Engineer: A phenylalanine sits on a strand of our target, the response regulator TodT from Paraburkholderia, in a site otherwise made largely of loops and helices.

The target sequence is: MVTAPFVSIVDDDESVRLATASLIRSLGWSAQVYASADAFLRSNACVSTACVVCDIQMPGMTGLEMQAQLIANGMRLPIIFVTAFPSDATRRRASENGARYFLHKPIDAAEFTRCLQSILGSGETR

The starting minibinder is: MREEIERLMKRLVEELEKVDADGAIIHDIARRNFAAGNVPAKNILQFMKSNKAEFIKRYPDAPNVDEAKALFEELIELLEELAEEEQ

Backbone model:
Amino acid sequence: MVTAPFVSIVDDDESVRLATASLIRSLGWSAQVYASADAFLRSNACVSTACVVCDIQMPGMTGLEMQAQLIANGMRLPIIFVTAFPSDATRRRASENGARYFLHKPIDAAEFTRCLQSILGSGETR
Amino acid sequence: MREEIERLMKRLVEELEKVDADGAIIHDIARRNFAAGNVPAKNILQFMKSNKAEFIKRYPDAPNVDEAKALFEELIELLEELAEEEQ
């Protein structure tokens, strides 16, 4: 494989960021972590990001607000949302704005792996 | 123009793979995002400018440095035109 997909992880909880990154790296993929939506948006990492794994409930800018800002900036990156507080309204809003998956915490490793493989494996066919 | 840009990005990935495997990965992701319409040309342009400078700084004596530099320069020229059209 010429490339290993690069995943950006946006979550204000340090232990979640590190655990998520460790899981992604154990699958053979590259990961970069961000403590806030604002940090991710300022980083210009969007160009080299194959998928974003983003918490919804964060101080300052929420995950849904980050998604809206990406769209406003012309970005259409694949996003997997995670949340400890799922609701039908939040799920619908994420889906309407194009999120690929909506998962609840604690993240089930097998489910998360399947979601990543669907996004990253499908992208490798072009 | 977009097809030509993507083709040159593929060529650049091939050259980078000879010297900087991590850089080749990053550039291939950027190529895929460009091809899919996931990111605006102005963002790809800034990415190319930054990475051209870093490549020359880190690998001035690579056997293919002139070839890679030429690819970066051609891509930047085309991307400047495309980014202007998108604004």

How do they meet?

Analyst: All structures and binding effects here are computed, with no experimental measurements behind them. The binder's second helix lies against the target's Phe6 and Ser48, while the following loop and third helix cover its Val47 and Gly74 to Arg76.

Engineer: What happens if we change the binder's Glu17 to Phe and Ile26 to Asn?

Analyst: The pair is predicted to be neutral. Phe17, in the first helix, loses glutamate's contact with target Val2, while Asn26, in the second, rests against target Ser48 as isoleucine does. The starting design remains the baseline.

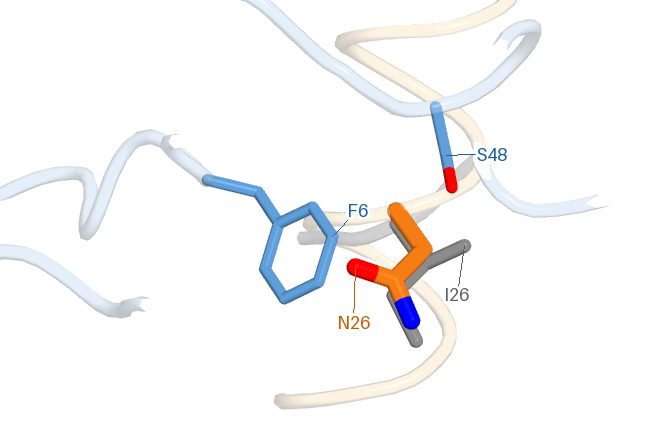
Ile26 to Asn near target Phe6 and Ser48, with the old side chain gray, the new one orange and target residues blue. Throughout, dashed lines are the polar contacts of just the one model drawn; the text follows the consensus of the predictions, so the two can differ.

Engineer: And Ile25 to Leu with Ile29 to Gly, both in the second helix?

Analyst: Predicted affinity is much higher, making this the baseline. Position 25 moves from target Ala4 to Thr3 and Phe6. Ile29 spans target Pro5, Phe6 and Ser48 to Ala50, whereas glycine only grazes Val47 and Ser48. Binder Arg32 gains a hydrogen bond to the target's Thr3 backbone, and Ile26 reaches target Asn44 and forms a backbone hydrogen bond with Ser48. Removing bulk may let the helix settle closer, though neither replacement is tested alone.

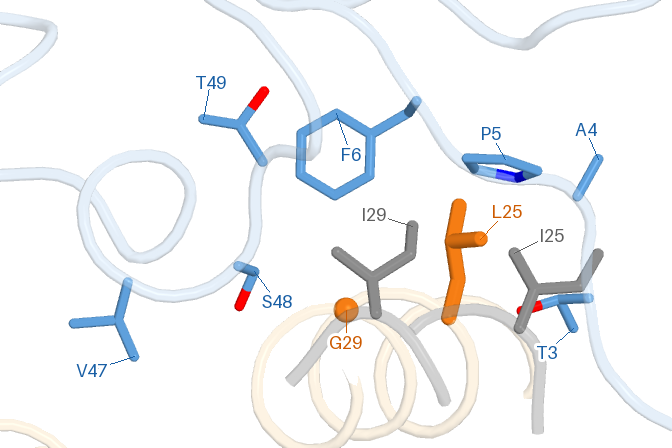
Ile29 to Gly and Ile25 to Leu beside target Thr3 to Phe6 and Val47 to Thr49.

Engineer: What about Gly29 to Leu and Val39 to Tyr?

Analyst: Together they are predicted to be severely damaging, with no reliable placement of the binder. In the baseline, Gly29 skims target Val47 and Ser48, and the loop's Val39 sits against that same valine. Either larger side chain could crowd this patch.

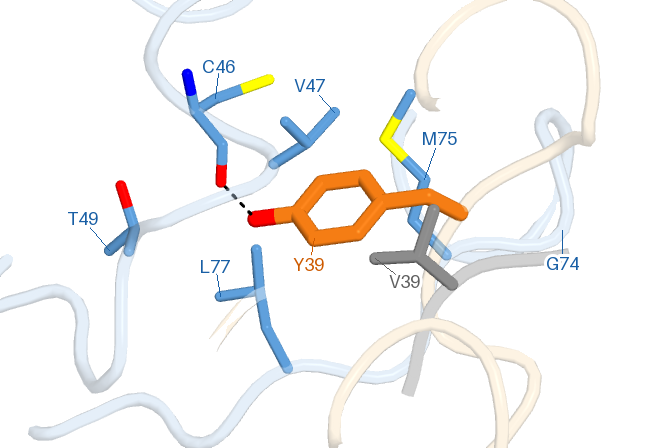
Val39 to Tyr near target Val47, Gly74 and Met75.

Engineer: Suppose we change Lys10 to Ala and Phe47 to Asp.

Analyst: That is predicted to weaken binding greatly, leaving the docking uncertain. Lys10 has no lasting target contact, but Phe47, in the third helix, covers target Asn44 and Val47. Putting a charge against that valine is the likelier cause.

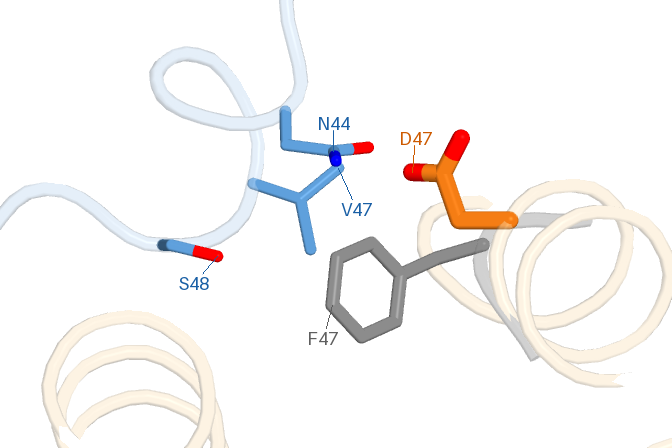
Phe47 to Asp, overlaid on the earlier pose, near target Asn44, Val47 and Ser48.

Engineer: How do Asn43 to Asp and Asn51 to His fare in that third helix?

Analyst: They are computed to be highly unfavorable, and no dependable complex emerges. Baseline Asn43 lies against target Met75, while Asn51 brushes target Asn44. A carboxylate may suit methionine's nonpolar surface poorly, but histidine could contribute too.

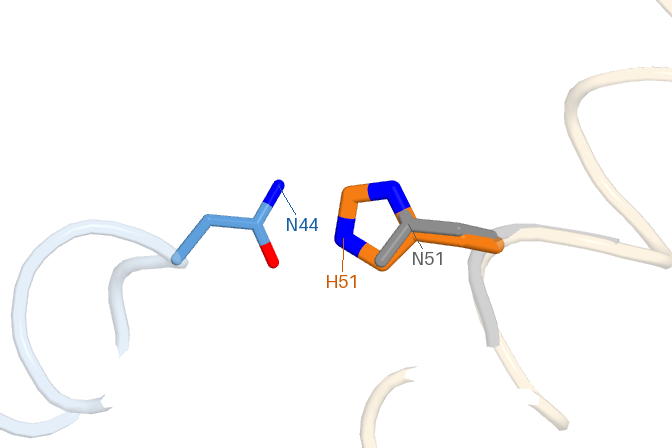
Asn51 to His, overlaid on the earlier pose, beside target Asn44.

Engineer: What do Leu25 to Arg, Ala30 to Met and Asn38 to Ser do?

Analyst: Predicted affinity is far lower. Arg25 keeps leucine's contacts and adds a hydrogen bond to target Ser30. Met30 presses on target Ser48, which alanine only skims, and the loop's Ser38 preserves the backbone pairing with target Arg76. Binder Ile26 loses target Asn44, so the added bulk may displace the second helix.

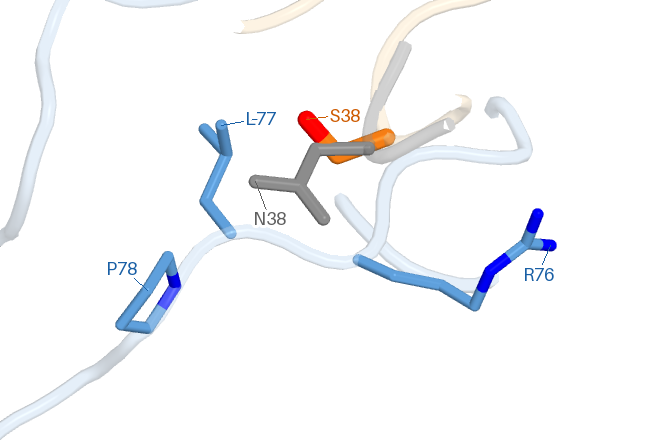
Asn38 to Ser beside target Arg76, Leu77 and Pro78.

Engineer: And Ala30 to Glu with Lys42 to Gly?

Analyst: The combination is predicted to be strongly deleterious, and the binder's position becomes unclear. Baseline Ala30 lightly touches target Val47 and Ser48, and Lys42 grazes target Asn73. Glutamate may fit badly there, or glycine may loosen the third helix.

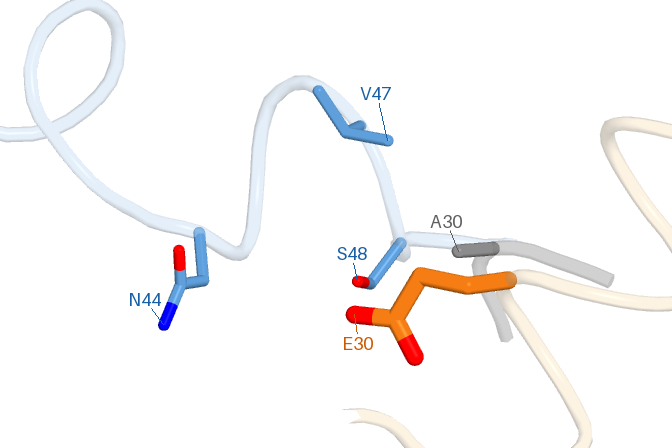
Ala30 to Glu, overlaid on the earlier pose, near target Asn44, Val47 and Ser48.

Engineer: What about Asp28 to Ala, Asn38 to Ser and Ser50 to Asn?

Analyst: These are predicted to strengthen binding, and all enter the baseline. Position 28 still brushes target Thr3, position 38 still pairs with the target's Arg76 backbone, and position 50 has no persistent contact. The contacts don't explain the gain, although alanine generally suits a helix better than aspartate.

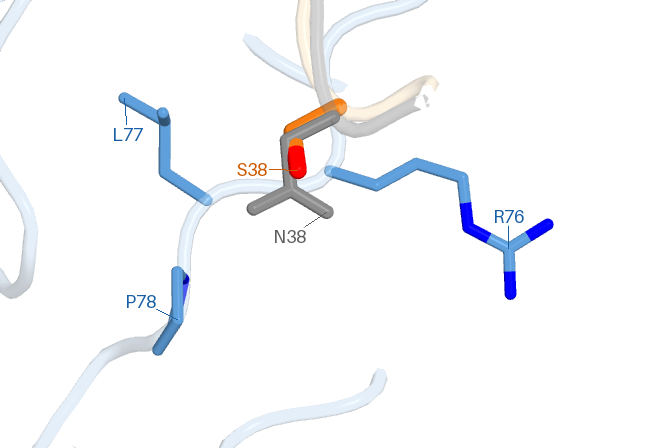
Asn38 to Ser against target Arg76 to Pro78.

Engineer: Suppose we change Glu14 to Ile, Leu25 to Phe and Arg32 to Glu.

Analyst: A large drop in affinity is predicted, with no trustworthy binding arrangement. Glu14 is off the interface, but baseline Leu25 meets target Phe6, and Arg32 bonds to the target's Thr3 backbone while lying against Pro5. Glutamate cannot donate that hydrogen bond, and phenylalanine may be too large.

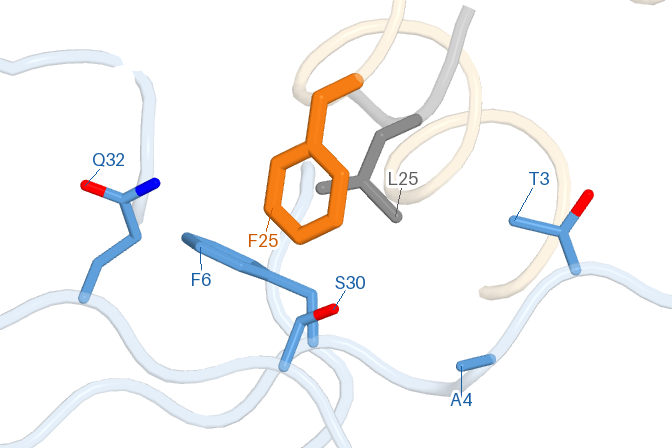
Leu25 to Phe near target Thr3, Ala4 and Phe6.

Engineer: And Lys10 to Asn, Ala28 to Ser and Arg32 to Met?

Analyst: They are predicted to be very damaging. Position 10 stays clear, and Ser28 grazes target Thr3 to Pro5, where alanine brushes only Thr3. Met32 loses arginine's hydrogen bond and only skims target Pro5 and Ala50. Binder Leu25 and Ile26 both leave target Phe6, suggesting a shifted helix despite new contacts with target Ser48.

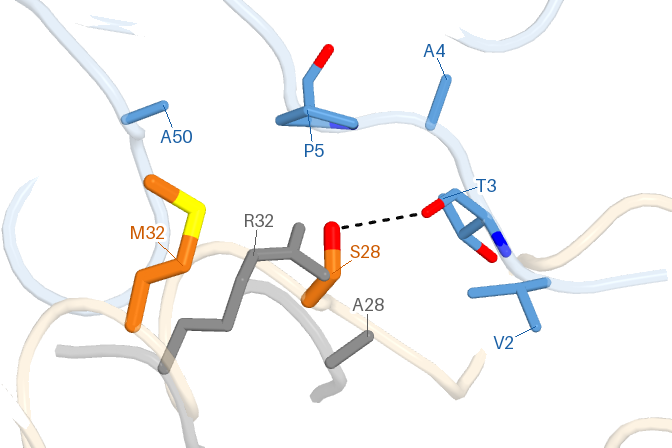
Arg32 to Met and Ala28 to Ser near target Val2 to Pro5 and Ala50.

Engineer: What happens with Leu25 to Ala and Ser38 to Gln?

Analyst: Binding is predicted to weaken sharply. Gln38 preserves the pairing with target Arg76, but Ala25 gives up target Phe6 and merely brushes Thr3. Binder Ile26 loses packing and Arg32 its hydrogen bond, so leucine may help seat the whole helix.

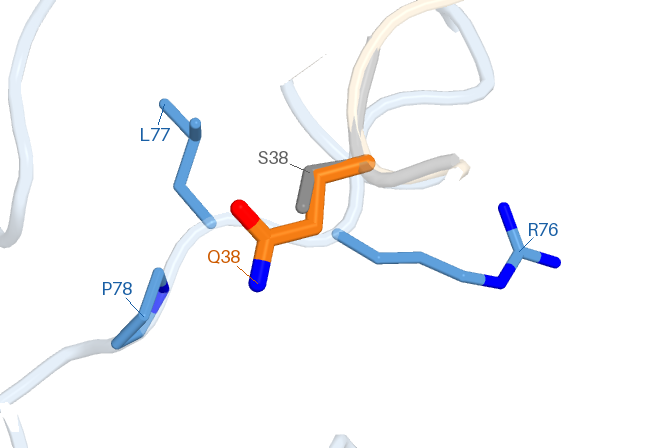
Ser38 to Gln beside target Arg76, Leu77 and Pro78.

Engineer: How about Ile26 to Lys, with Ser38 returned to Asn?

Analyst: This design is computed to be very unfavorable. Ile26 touches target Phe6, Asn44 and Ser48, whereas lysine only grazes Ser48 and loses the backbone hydrogen bond. Other contacts fade too, including binder Asn51's bond to target Asn44. Asn38 keeps its pairing with target Arg76, making lysine the likelier cause.

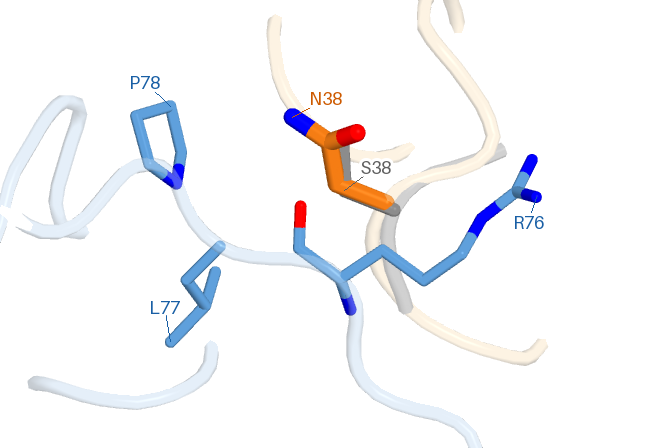
Ser38 to Asn near target Arg76 to Pro78.

Engineer: And Lys18 to Pro with Asn43 to Met?

Analyst: The pair is predicted to be beneficial and becomes the baseline. Position 18, in the first helix, has no stable target contact either way. Met43 retains asparagine's contact with target Met75 and extends to Asn73. A longer, nonpolar side chain plausibly covers that patch better, though proline's share is unknown.

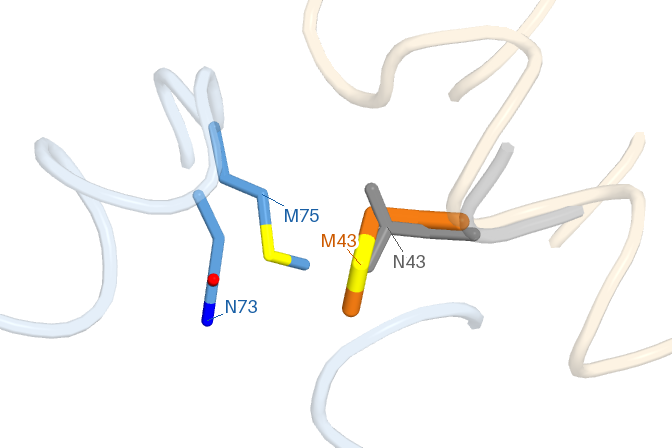
Asn43 to Met beside target Asn73 and Met75.

Engineer: What about Ala24 to Arg, Ile26 to Tyr and Phe47 to Leu?

Analyst: Predicted affinity falls steeply. Arg24 loses alanine's light touch on target Thr3, and Leu47 still meets target Asn44 and Val47. Tyr26 spreads onto target Phe6, Ala45 and Ser48 and hydrogen bonds to target Gln32. However, binder Leu25 leaves Phe6 and Met43 leaves target Asn73, so tyrosine's reach may come at the expense of the overall fit.

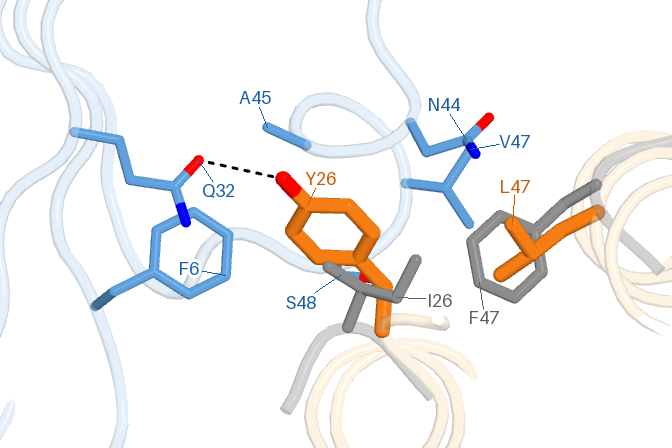
Ile26 to Tyr and Phe47 to Leu near target Phe6, Gln32, Asn44 and Val47.

Engineer: Suppose we change Asn33 to Glu and Pro40 to Asp.

Analyst: That is predicted to be highly deleterious, without a credible docked structure. Baseline Asn33, in the second helix, hydrogen bonds to the backbone of target Val47 and Thr49, and the loop's Pro40 rests on target Gly74 and Met75. Acidic side chains would remove both a hydrogen bond donor and a nonpolar ring.

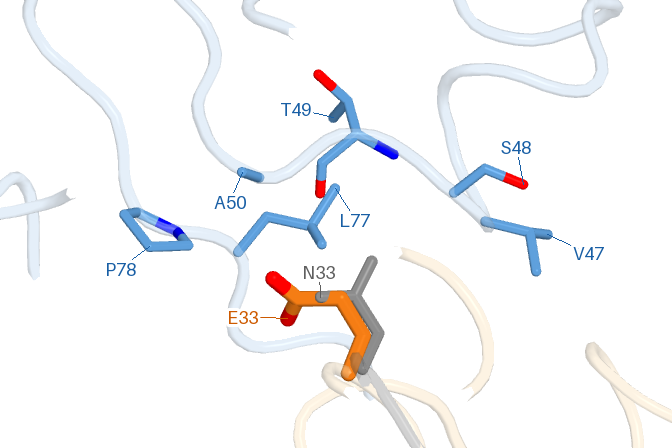
Asn33 to Glu, overlaid on the earlier pose, near target Val47 to Ala50.

Engineer: How do Val13 to Asn, Leu25 to His and Arg32 to Leu fare?

Analyst: They are predicted to weaken binding substantially. Asn13 loses valine's slight contact with target Thr3. His25 exchanges packing against target Thr3 and Phe6 for a hydrogen bond to the Ala4 backbone, and Leu32 loses arginine's hold on target Thr3 and Pro5. The new bond apparently cannot compensate.

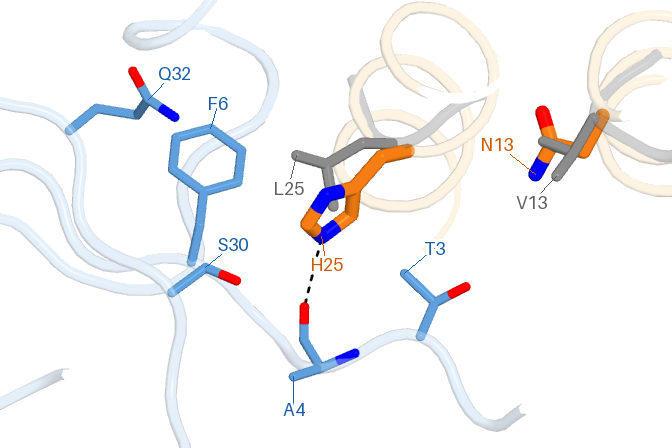
Leu25 to His and Val13 to Asn near target Thr3, Ala4 and Phe6.

Engineer: And Ala24 to Pro, Ser38 to Thr and Asn51 to Arg?

Analyst: Predicted affinity is lower. Pro24 loses the touch on target Thr3, Thr38 keeps the pairing with target Arg76, and Arg51 contacts target Asn44 without asparagine's hydrogen bond. Binder His27 gains target Ala4 and Phe6 as Leu25 and Ile26 lose contacts, so proline may reposition the second helix.

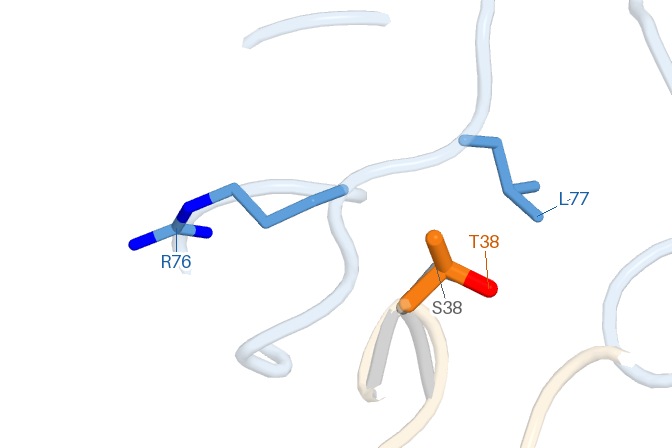
Ser38 to Thr beside target Arg76 and Leu77.

Engineer: What about Arg32 to Asn with Asn33 to Glu?

Analyst: These are computed to be strongly unfavorable, and the binding mode is unresolved. Both original residues hydrogen bond to the target backbone, Arg32 at Thr3 and Asn33 at Val47 and Thr49. Asparagine may be too short to replace arginine, and glutamate lacks a side-chain donor.

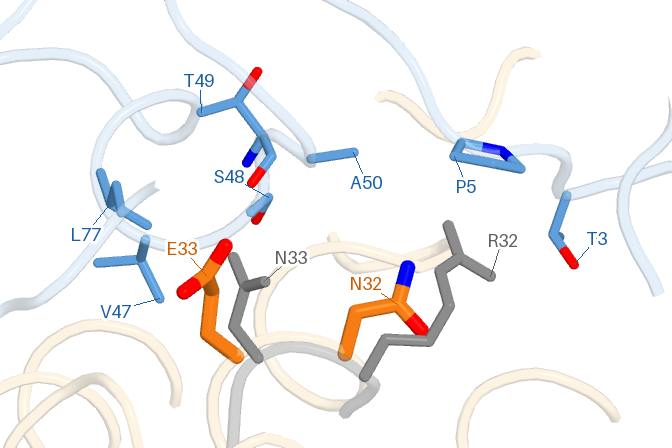
Asn33 to Glu and Arg32 to Asn, overlaid on the earlier pose, near target Thr3, Pro5, Val47 and Thr49.

Engineer: Which design is best overall?

Analyst: The baseline carrying Pro18, Leu25, Ala28, Gly29, Ser38, Met43 and Asn50. Its predicted affinity is far higher than the start's, and its interface is modelled with confidence.

Its sequence is: MREEIERLMKRLVEELEPVDADGALIHAGARRNFAAGSVPAKMILQFMKNNKAEFIKRYPDAPNVDEAKALFEELIELLEELAEEEQ

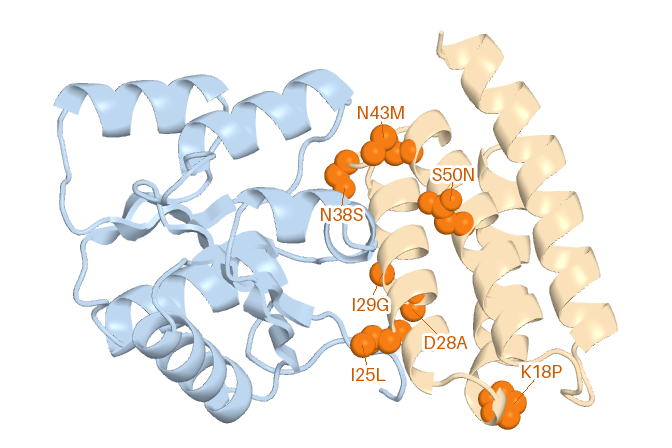
The final complex, with the target pale blue, the binder pale orange and side chains that differ from the start as orange spheres.

Engineer: So what does this target want from a binder?

Analyst: The predictions favor a close-fitting second helix, with Leu25 against target Phe6, Ile26 against target Asn44, and small residues at binder positions 28 to 30. They favor hydrogen bond donors facing the target backbone, supplied by Arg32 and Asn33, and nonpolar cover from binder Val39, Pro40, Met43 and Phe47 over target Val47 and Asn73 to Met75. Binder Asn51 adds a bond to target Asn44. Position 38 pairs with target Arg76 through its backbone with every side chain tried, serine being the one retained.

Because the replacements come in groups, individual preferences remain inferences. Still, the predictions argue against bulk at binder positions 29 and 30, acidic residues facing the nonpolar patch, removing the donors at 32 and 33, and trading leucine's packing at 25 for a polar contact.